# Mutations in a nanobody designed against a SUI1 homolog

The target is the protein translation factor SUI1 homolog from Nitrososphaerota.

Target sequence: MIGGKIMDVCNKCGLPMDLCVCQELEKEDSRIIVRLEMRRFRKPTTIIEGLASKSTDVSEIAKKLKNTLACGGSGKGKLVILQGDHRDVLKAHLVNLGFSETSIEVQ

Starting nanobody, numbered sequentially: QVQLQESGGGLVQPGGSLRLSCAASGSDDGGFEMGWYRQAPGKQRELVAAITPFGTTSYADSVKGRFTISRDNAKNTVYLQMNSLKPEDTAVYYCTALDMFTDVEYWGQGTQVTVSS

Co-folded model of the target and the binder:
């Protein structure tokens, strides 16, 4: 018995939403690239690509990473842009957000 | 479509100061790097200053220490405070907005700055 709460059912897997792991599996199936761009005035910018799953809220991910890394950034579409070079630490932070380590390529 | 309107240009003596303003309209807030280019007669445009949506500022070496870029997000306006002006700063100054996600860049009409006795 799952607490007796209302049981929405996931339309992908058919399990109750309390037991559904589709979002977590989607995160693990995504190919994520963490790369650096040198923007105007040679300012480093970290780009996170490949966050586009149907259930991924890129803006929320950007908000969490900005707070954790104490940097500027924004998320839109399938991208998160972070001020500075964060390549050394981002894999760990993305894993903490639920992404599979094997899905993350740091370039 | 983003529209940019510059103001604050004019004639000033060497050593003087001017403050340029650039009001942006039609834009969706926080995805734009704002900047100032300048173009003197017979020269290529050069990027003078830029400010990211995150507040990080950058300057050309020729203006560091003399110019300050800032933005007021509530007014959707970017400023260029120009101090210790030199005749070499004489140019048409253009406000720009660069969409950091699409790389589309928008330009204002320009405002003339003339530094002369």
């Amino acid at each position: 018995m799952i607490g007796g709460k209302i049981m929405d059912v996931c339309n992908k897997c058919g399990l109750p939403m309390d037991l559904c792991v589709c979002q977590e599996l989607e995160k693990e199936d995504s190919r994520i690239i963490v790369r650096l761009e040198m923007r105007r005035f040679r300012k480093p910018t970290t780009i996170i690509e490949g966050l586009a799953s149907k259930s991924t809220d890129v803006s929320e991910i950007a908000k969490k990473l900005k707070n954790t890394l104490a940097c500027g950034g924004s998320g839109k579409g399938k991208l998160v842009i972070l001020q500075g070079d964060h390549r050394d630490v981002l894999k760990a932070h993305l894993v903490n957000l639920g992404f599979s380590e094997t899905s993350i390529e740091v370039q | 479509q983003v529209q940019l309107q510059e103001s604050g240009g004019g004639l000033v003596q060497p050593g003087g100061s001017l403050r340029l303003s650039c009001a942006a309209s039609g834009s969706d807030d926080g995805g734009f790097e704002m900047g100032w280019y300048r173009q003197a007669p017979g020269k290529q445009r050069e990027l003078v200053a830029a400010i990211t949506p995150f507040g990080t500022t950058s300057y050309a070496d020729s203006v560091k220490g003399r110019f300050t870029i800032s933005r007021d997000n509530a007014k959707n306006t970017v400023y260029l405070q120009m101090n210790s002006l030199k005749p070499e700063d004489t140019a048409v100054y253009y406000c720009t907005a660069l969409d950091m996600f699409t790389d589309v860049e928008y330009w204002g009409q320009g405002t003339q700055v003339t530094v002369s006795s």

All structures and effects on binding described here are computed estimates, and none has been tested by experiment.

1. The first mutation, Y59M, replaces a CDR2 tyrosine that only grazes target F41. Following it, the complex is predicted to be about equally stable, so the starting design remains the parent. Methionine makes the same marginal contact, which suggests that the ring contributes little, and binder F54 additionally reaches target S74.

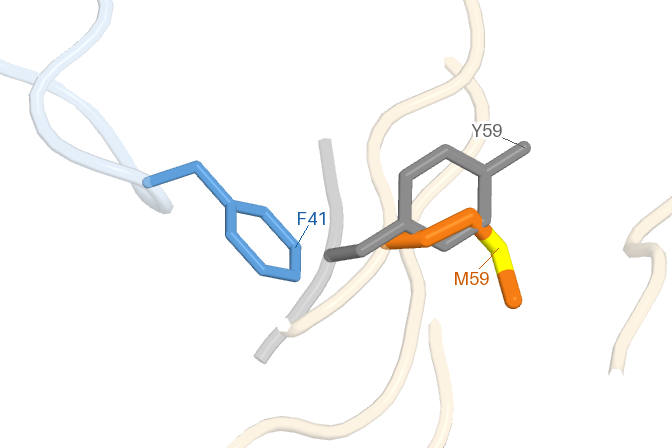
Y59M beside target F41, with the old side chain gray, the new one orange and target residues blue. Only one of the repeated predictions is pictured each time, with dashes for its possible hydrogen bonds; a bond that most other predictions lack is treated as absent in the text.

2. This mutant combines E33K, Y59R and F101I. In CDR1, E33 forms a salt bridge with target R40; Y59 skirts target F41; and F101 in CDR3 lies across target S74, G75, K76, L79 and I81. Carrying these mutations, the binder is expected to attach less firmly. Its pose is uncertain, but a lysine facing arginine and the loss of a broad aromatic contact are both plausible causes.

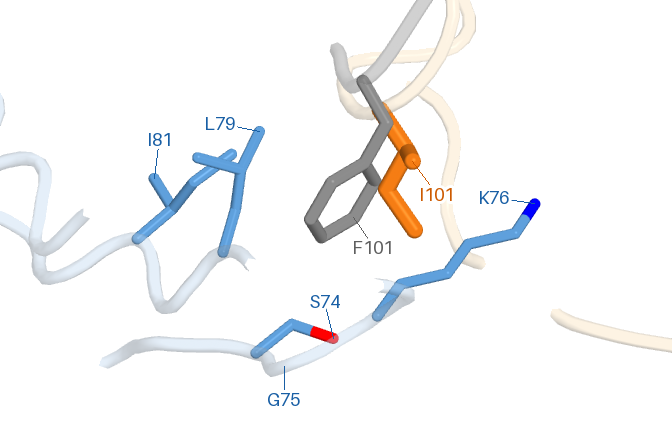
F101I, overlaid on the parent's pose, with target S74, G75, K76, L79 and I81.

3. F54V alters a CDR2 ring resting against target G72, G73 and Q83, while T96P and L98I alter CDR3 residues that respectively brush and press against target R40. Relative to the parent, the trio seems to disfavor the modeled complex. No reliable placement emerges. Valine may cover the glycines poorly, or proline may distort the base of CDR3.

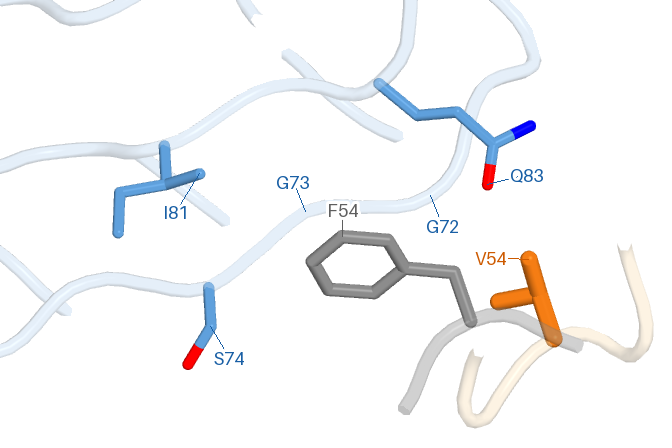
F54V, overlaid on the parent's pose, near target G72, G73 and Q83.

4. S58H enlarges a CDR2 serine that sits against target F41. Relative to the parent, it makes the predicted interaction weaker. The new contacts cannot be read with confidence, though a ring may be too bulky for this position.

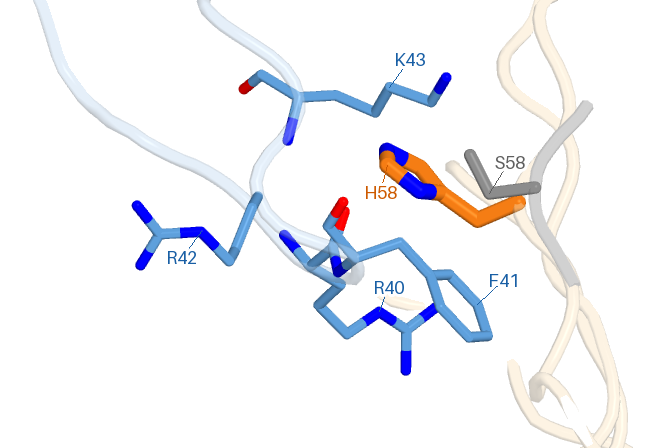
S58H, overlaid on the parent's pose, beside target R40, F41, R42 and K43.

5. G35W and S58Y place aromatic side chains at a CDR1 glycine just within reach of target R40 and at the serine adjoining target F41. This mutant is a weaker predicted binder than the parent. Its docking is unresolved, and crowding at either site could be responsible.

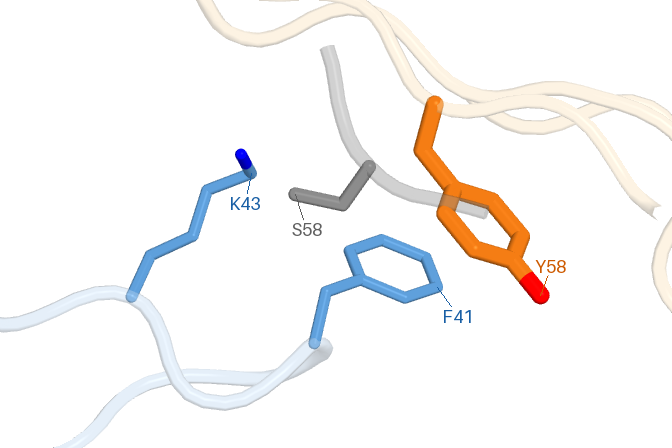
S58Y with target F41 and K43.

6. T56S shortens a CDR2 threonine hydrogen-bonded to target Q83, and Y59A and T96Y replace residues in light contact with target F41 and R40, respectively. Following these mutations, the modeled complex is more stable, and the mutant becomes the parent. Binder Y96 and framework Y37 now lie against R40, while binder E33 and L98 lose their packing there. S56 and A59 make only faint contacts. Aromatic faces suit arginine's flat, charged tip, which may explain the gain, although no mutation is tested alone.

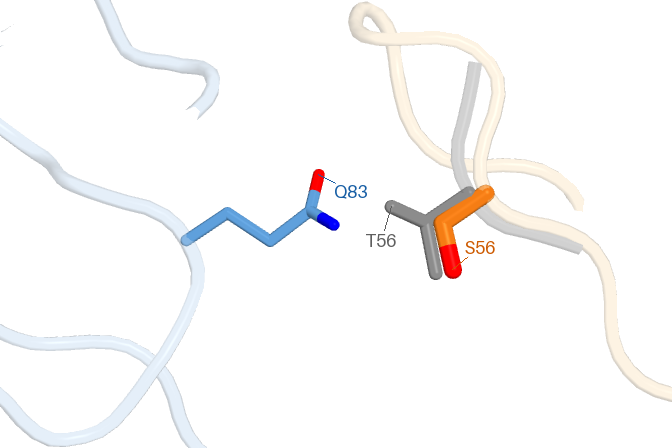
T56S beside target Q83.

7. S58W substitutes tryptophan for the serine next to target F41. Carrying it, the binder is predicted to attach far less firmly. No dependable pose is found. Together with the histidine and tyrosine mutants, this suggests that position 58 has little room for a ring.

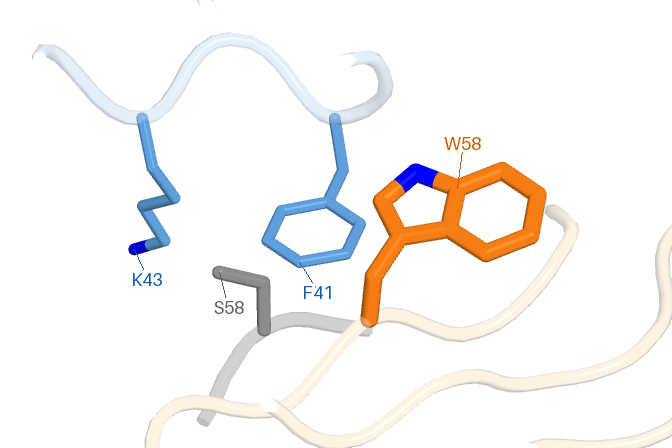
S58W with target F41 and K43.

8. M100E puts an acid in place of a CDR3 methionine that contacts target R39 and I81. Relative to the parent, it seems to strongly disfavor complex formation in the model, and the geometry is left uncertain. Glutamate could in principle pair with R39, but a charge against nonpolar I81 probably costs more than it returns.

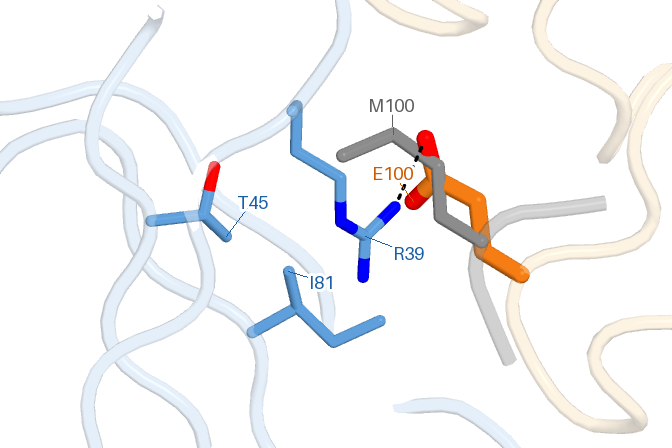
M100E with target R39, T45 and I81.

9. Next come D28R, A59P and D103F. In CDR1, D28 pairs with target K76; A59 grazes target F41; and D103 in CDR3 bridges to target R39 while lying near the like-charged target E37. Relative to the parent, the set makes the computed interaction much weaker. The pose is ill defined. Removing both salt-bridging acids may contribute, as may a proline constraining the backbone.

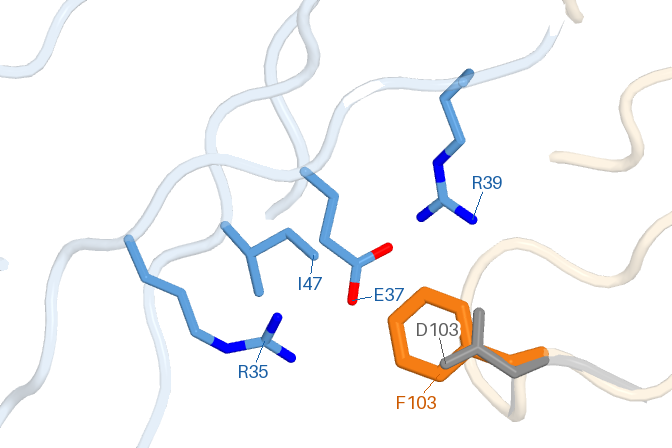
D103F, overlaid on the parent's pose, near target R35, E37, R39 and I47.

10. Y96F removes the hydroxyl from the ring beside target R40, F101W enlarges the ring covering target S74 to K76, L79 and I81, and D103N neutralizes the acid between target E37 and R39. This mutant is a far weaker predicted binder than the parent. Each change is chemically modest, and without a trustworthy pose the loss cannot be traced to any one.

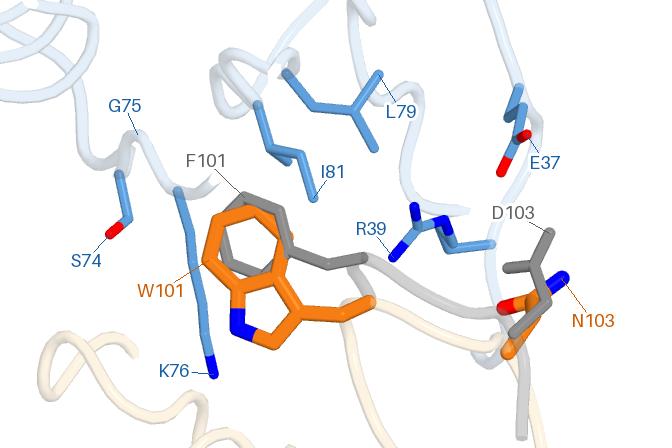
F101W and D103N with target E37, R39, S74, G75, K76, L79 and I81.

11. F54A and F101V shrink the rings that cover target G72 and G73 and target S74 to K76, respectively, both of which also reach I81. S58W accompanies them beside target F41. Following these mutations, the complex is predicted to be much less stable, and its arrangement is unclear. S58W is already costly alone, so the result says little about either phenylalanine.

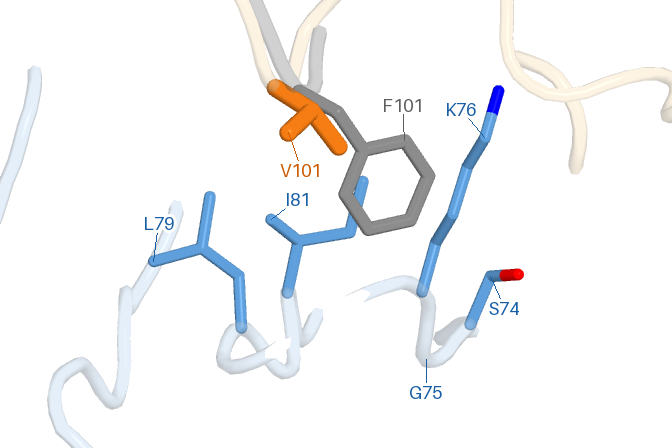
F101V, overlaid on the parent's pose, with target S74, G75, K76, L79 and I81.

12. F54M exchanges the ring against target G72, G73, I81 and Q83 for a flexible chain, and S56D charges a serine at the fringe of Q83. Carrying both, the binder is expected to attach far less firmly. The model settles on no clear orientation. Glycines leave flat backbone exposed, which methionine may cover less well than a ring, but the aspartate could also be responsible.

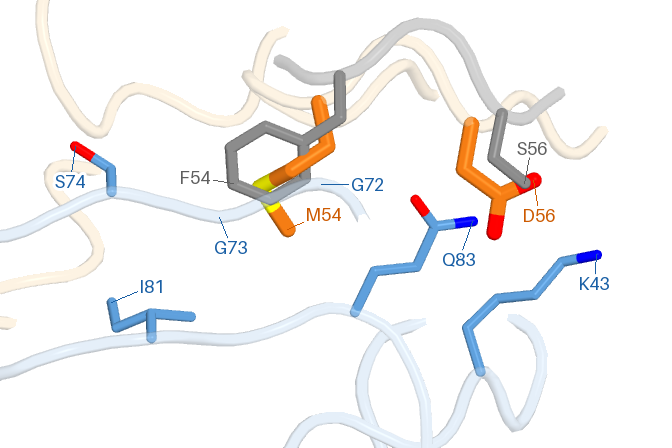
F54M and S56D with target K43, G72, G73, I81 and Q83.

13. F54W enlarges that same ring over target G72 and G73, and S58D introduces an acid at the serine contacting target F41. Relative to the parent, the pair seems to favor the modeled complex, and both are carried forward. W54 still covers the glycines and hydrogen-bonds to target Q83. D58 keeps the F41 contact and adds a salt bridge to target K43. The new polar pairings plausibly outweigh the loss of the bridge between binder D103 and target R39.

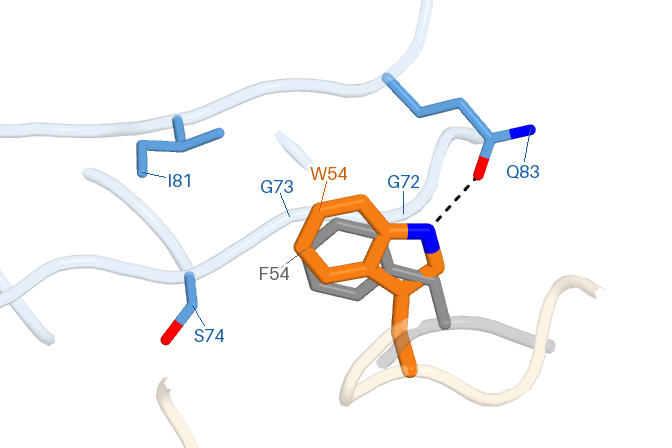
F54W with target G72, G73, S74, I81 and Q83.

14. E33L and E105D alter the CDR1 and CDR3 glutamates that form salt bridges with target R40. Relative to the parent, they make the predicted interaction much weaker. The binder cannot be placed reliably. Leucine has no charge to offer, and the shorter aspartate may not reach, so both bridges could be compromised.

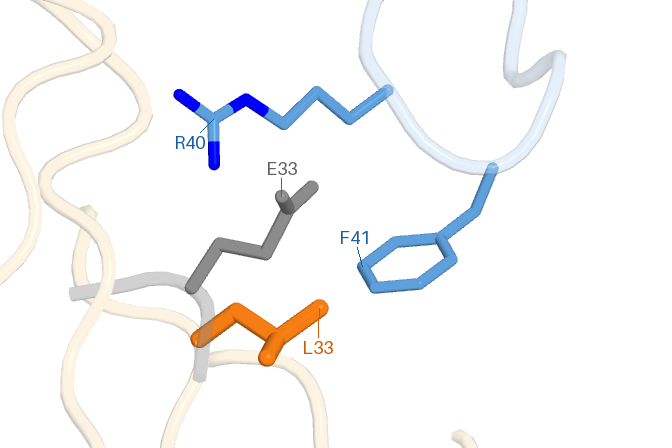
E33L beside target R40 and F41.

15. E33Q neutralizes a partner of target R40, D58E lengthens the acid paired with target K43, and L98E charges a leucine at the edge of target R39 and R40. This mutant is a weaker predicted binder than the parent. E58 retains its bridge, E98 bridges to both arginines, and binder M100 gains packing and a backbone hydrogen bond with R39. However, Q33 scarcely reaches R40, and binder Y37 loses its packing there. The new bridges apparently do not compensate for disturbing the original arrangement.

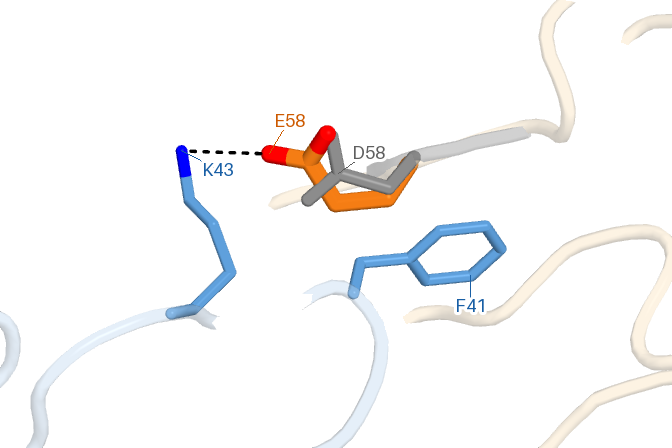
D58E with target F41 and K43.

16. D103G removes an aspartate that, in the current parent, lies near target E37 without bridging to R39. Following it, the predicted complex is more stable, and this mutant becomes the parent. Glycine makes no persistent contact, but binder Y96 gains a hydrogen bond to target R40, M100 meets target R39, and W54 meets target I81. Relief of charge repulsion is a likely reason, perhaps helped by a more flexible loop. Earlier replacements here came with other mutations and an intact R39 bridge, so they are not directly comparable.

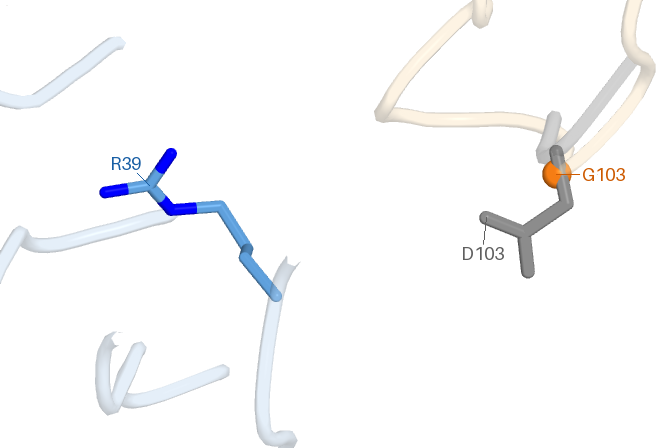
D103G near target R39.

17. S56R replaces a serine that now hydrogen-bonds to target Q83. Carrying it, the binder is expected to attach less firmly. Arginine lies along target K43 and Q83 but lacks the hydrogen bond, and placing its positive charge near the lysine may add to the cost.

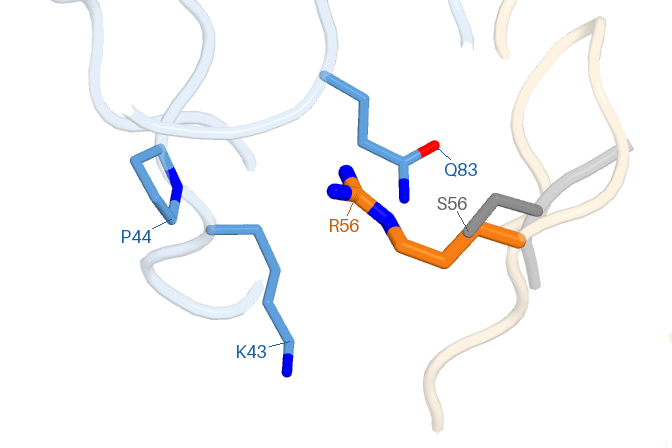
S56R with target K43, P44 and Q83.

18. D29E lengthens a CDR1 acid with no lasting target contact, S56W replaces the serine bonded to target Q83, and A59W enlarges the alanine near target F41. Relative to the parent, they seem to strongly disfavor the computed complex. E29 remains unengaged, and W56 leans on target K43 and Q83. Hydrogen bonds involving backbone appear from binder W59, T57 and W54 to target R42, K43 and G73, respectively. Yet W54 loses its bond to Q83 and D58 its hold on K43, suggesting that the added bulk displaces more valuable pairings.

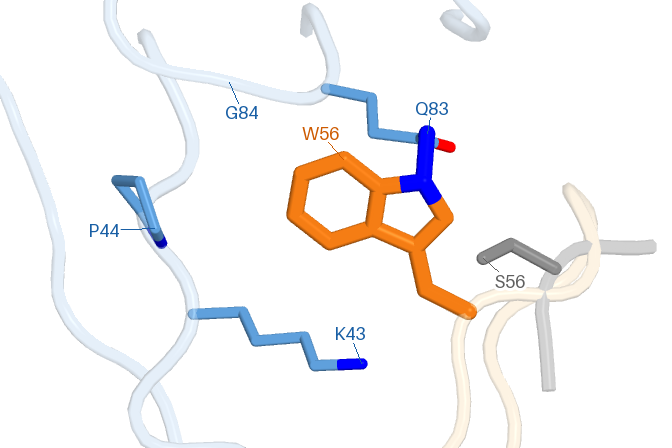
S56W with target K43, P44, Q83 and G84.

19. W54F changes the ring that spans target G72 to S74 and I81 and bonds to Q83, while D58N neutralizes the partner of target K43. Relative to the parent, they make the predicted interaction much weaker. The pose is indeterminate, but phenylalanine cannot donate the hydrogen bond and asparagine cannot form the salt bridge, consistent with these pairings mattering jointly.

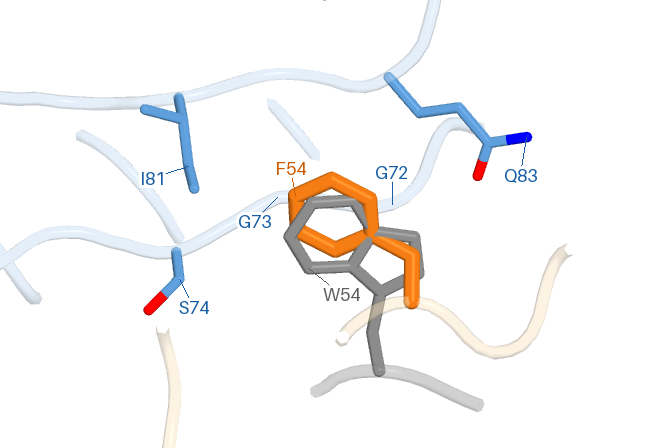
W54F with target G72, G73, S74, I81 and Q83.

The best design is mutant 16, which carries F54W, T56S, S58D, Y59A, T96Y and D103G. It is predicted to bind far better than the starting nanobody, with moderate confidence in its modeled interface.

Final sequence: QVQLQESGGGLVQPGGSLRLSCAASGSDDGGFEMGWYRQAPGKQRELVAAITPWGSTDAADSVKGRFTISRDNAKNTVYLQMNSLKPEDTAVYYCYALDMFTGVEYWGQGTQVTVSS

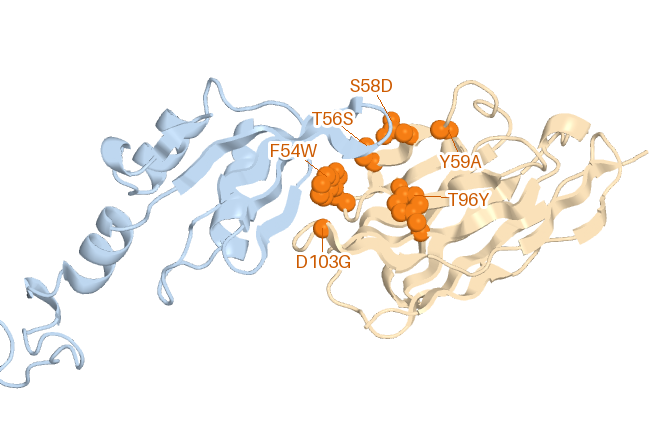
The final complex, with the target pale blue, the binder pale orange and the mutated side chains as orange spheres.

The predictions favor a binder that surrounds target R40 with acids and aromatic rings: glutamates at 33 and 105, the first also reaching target R39, and tyrosines at 37 and 96. Along the target's glycine-rich stretch, they favor tryptophan at 54, which also bonds to Q83, and retaining phenylalanine at 101, which extends to L79 and I81. Nonpolar M100 covers target R39 and I81, while binder L47 and A50 meet target F41. Compact polar residues suit the rest of CDR2, with serine at 56 bonding to target Q83 and aspartate at 58 pairing with target K43. Much of this evidence comes from combined mutations. The single mutants argue most clearly against rings at 58, arginine at 56, an acid at 100, and an unpaired acid at 103 near target E37.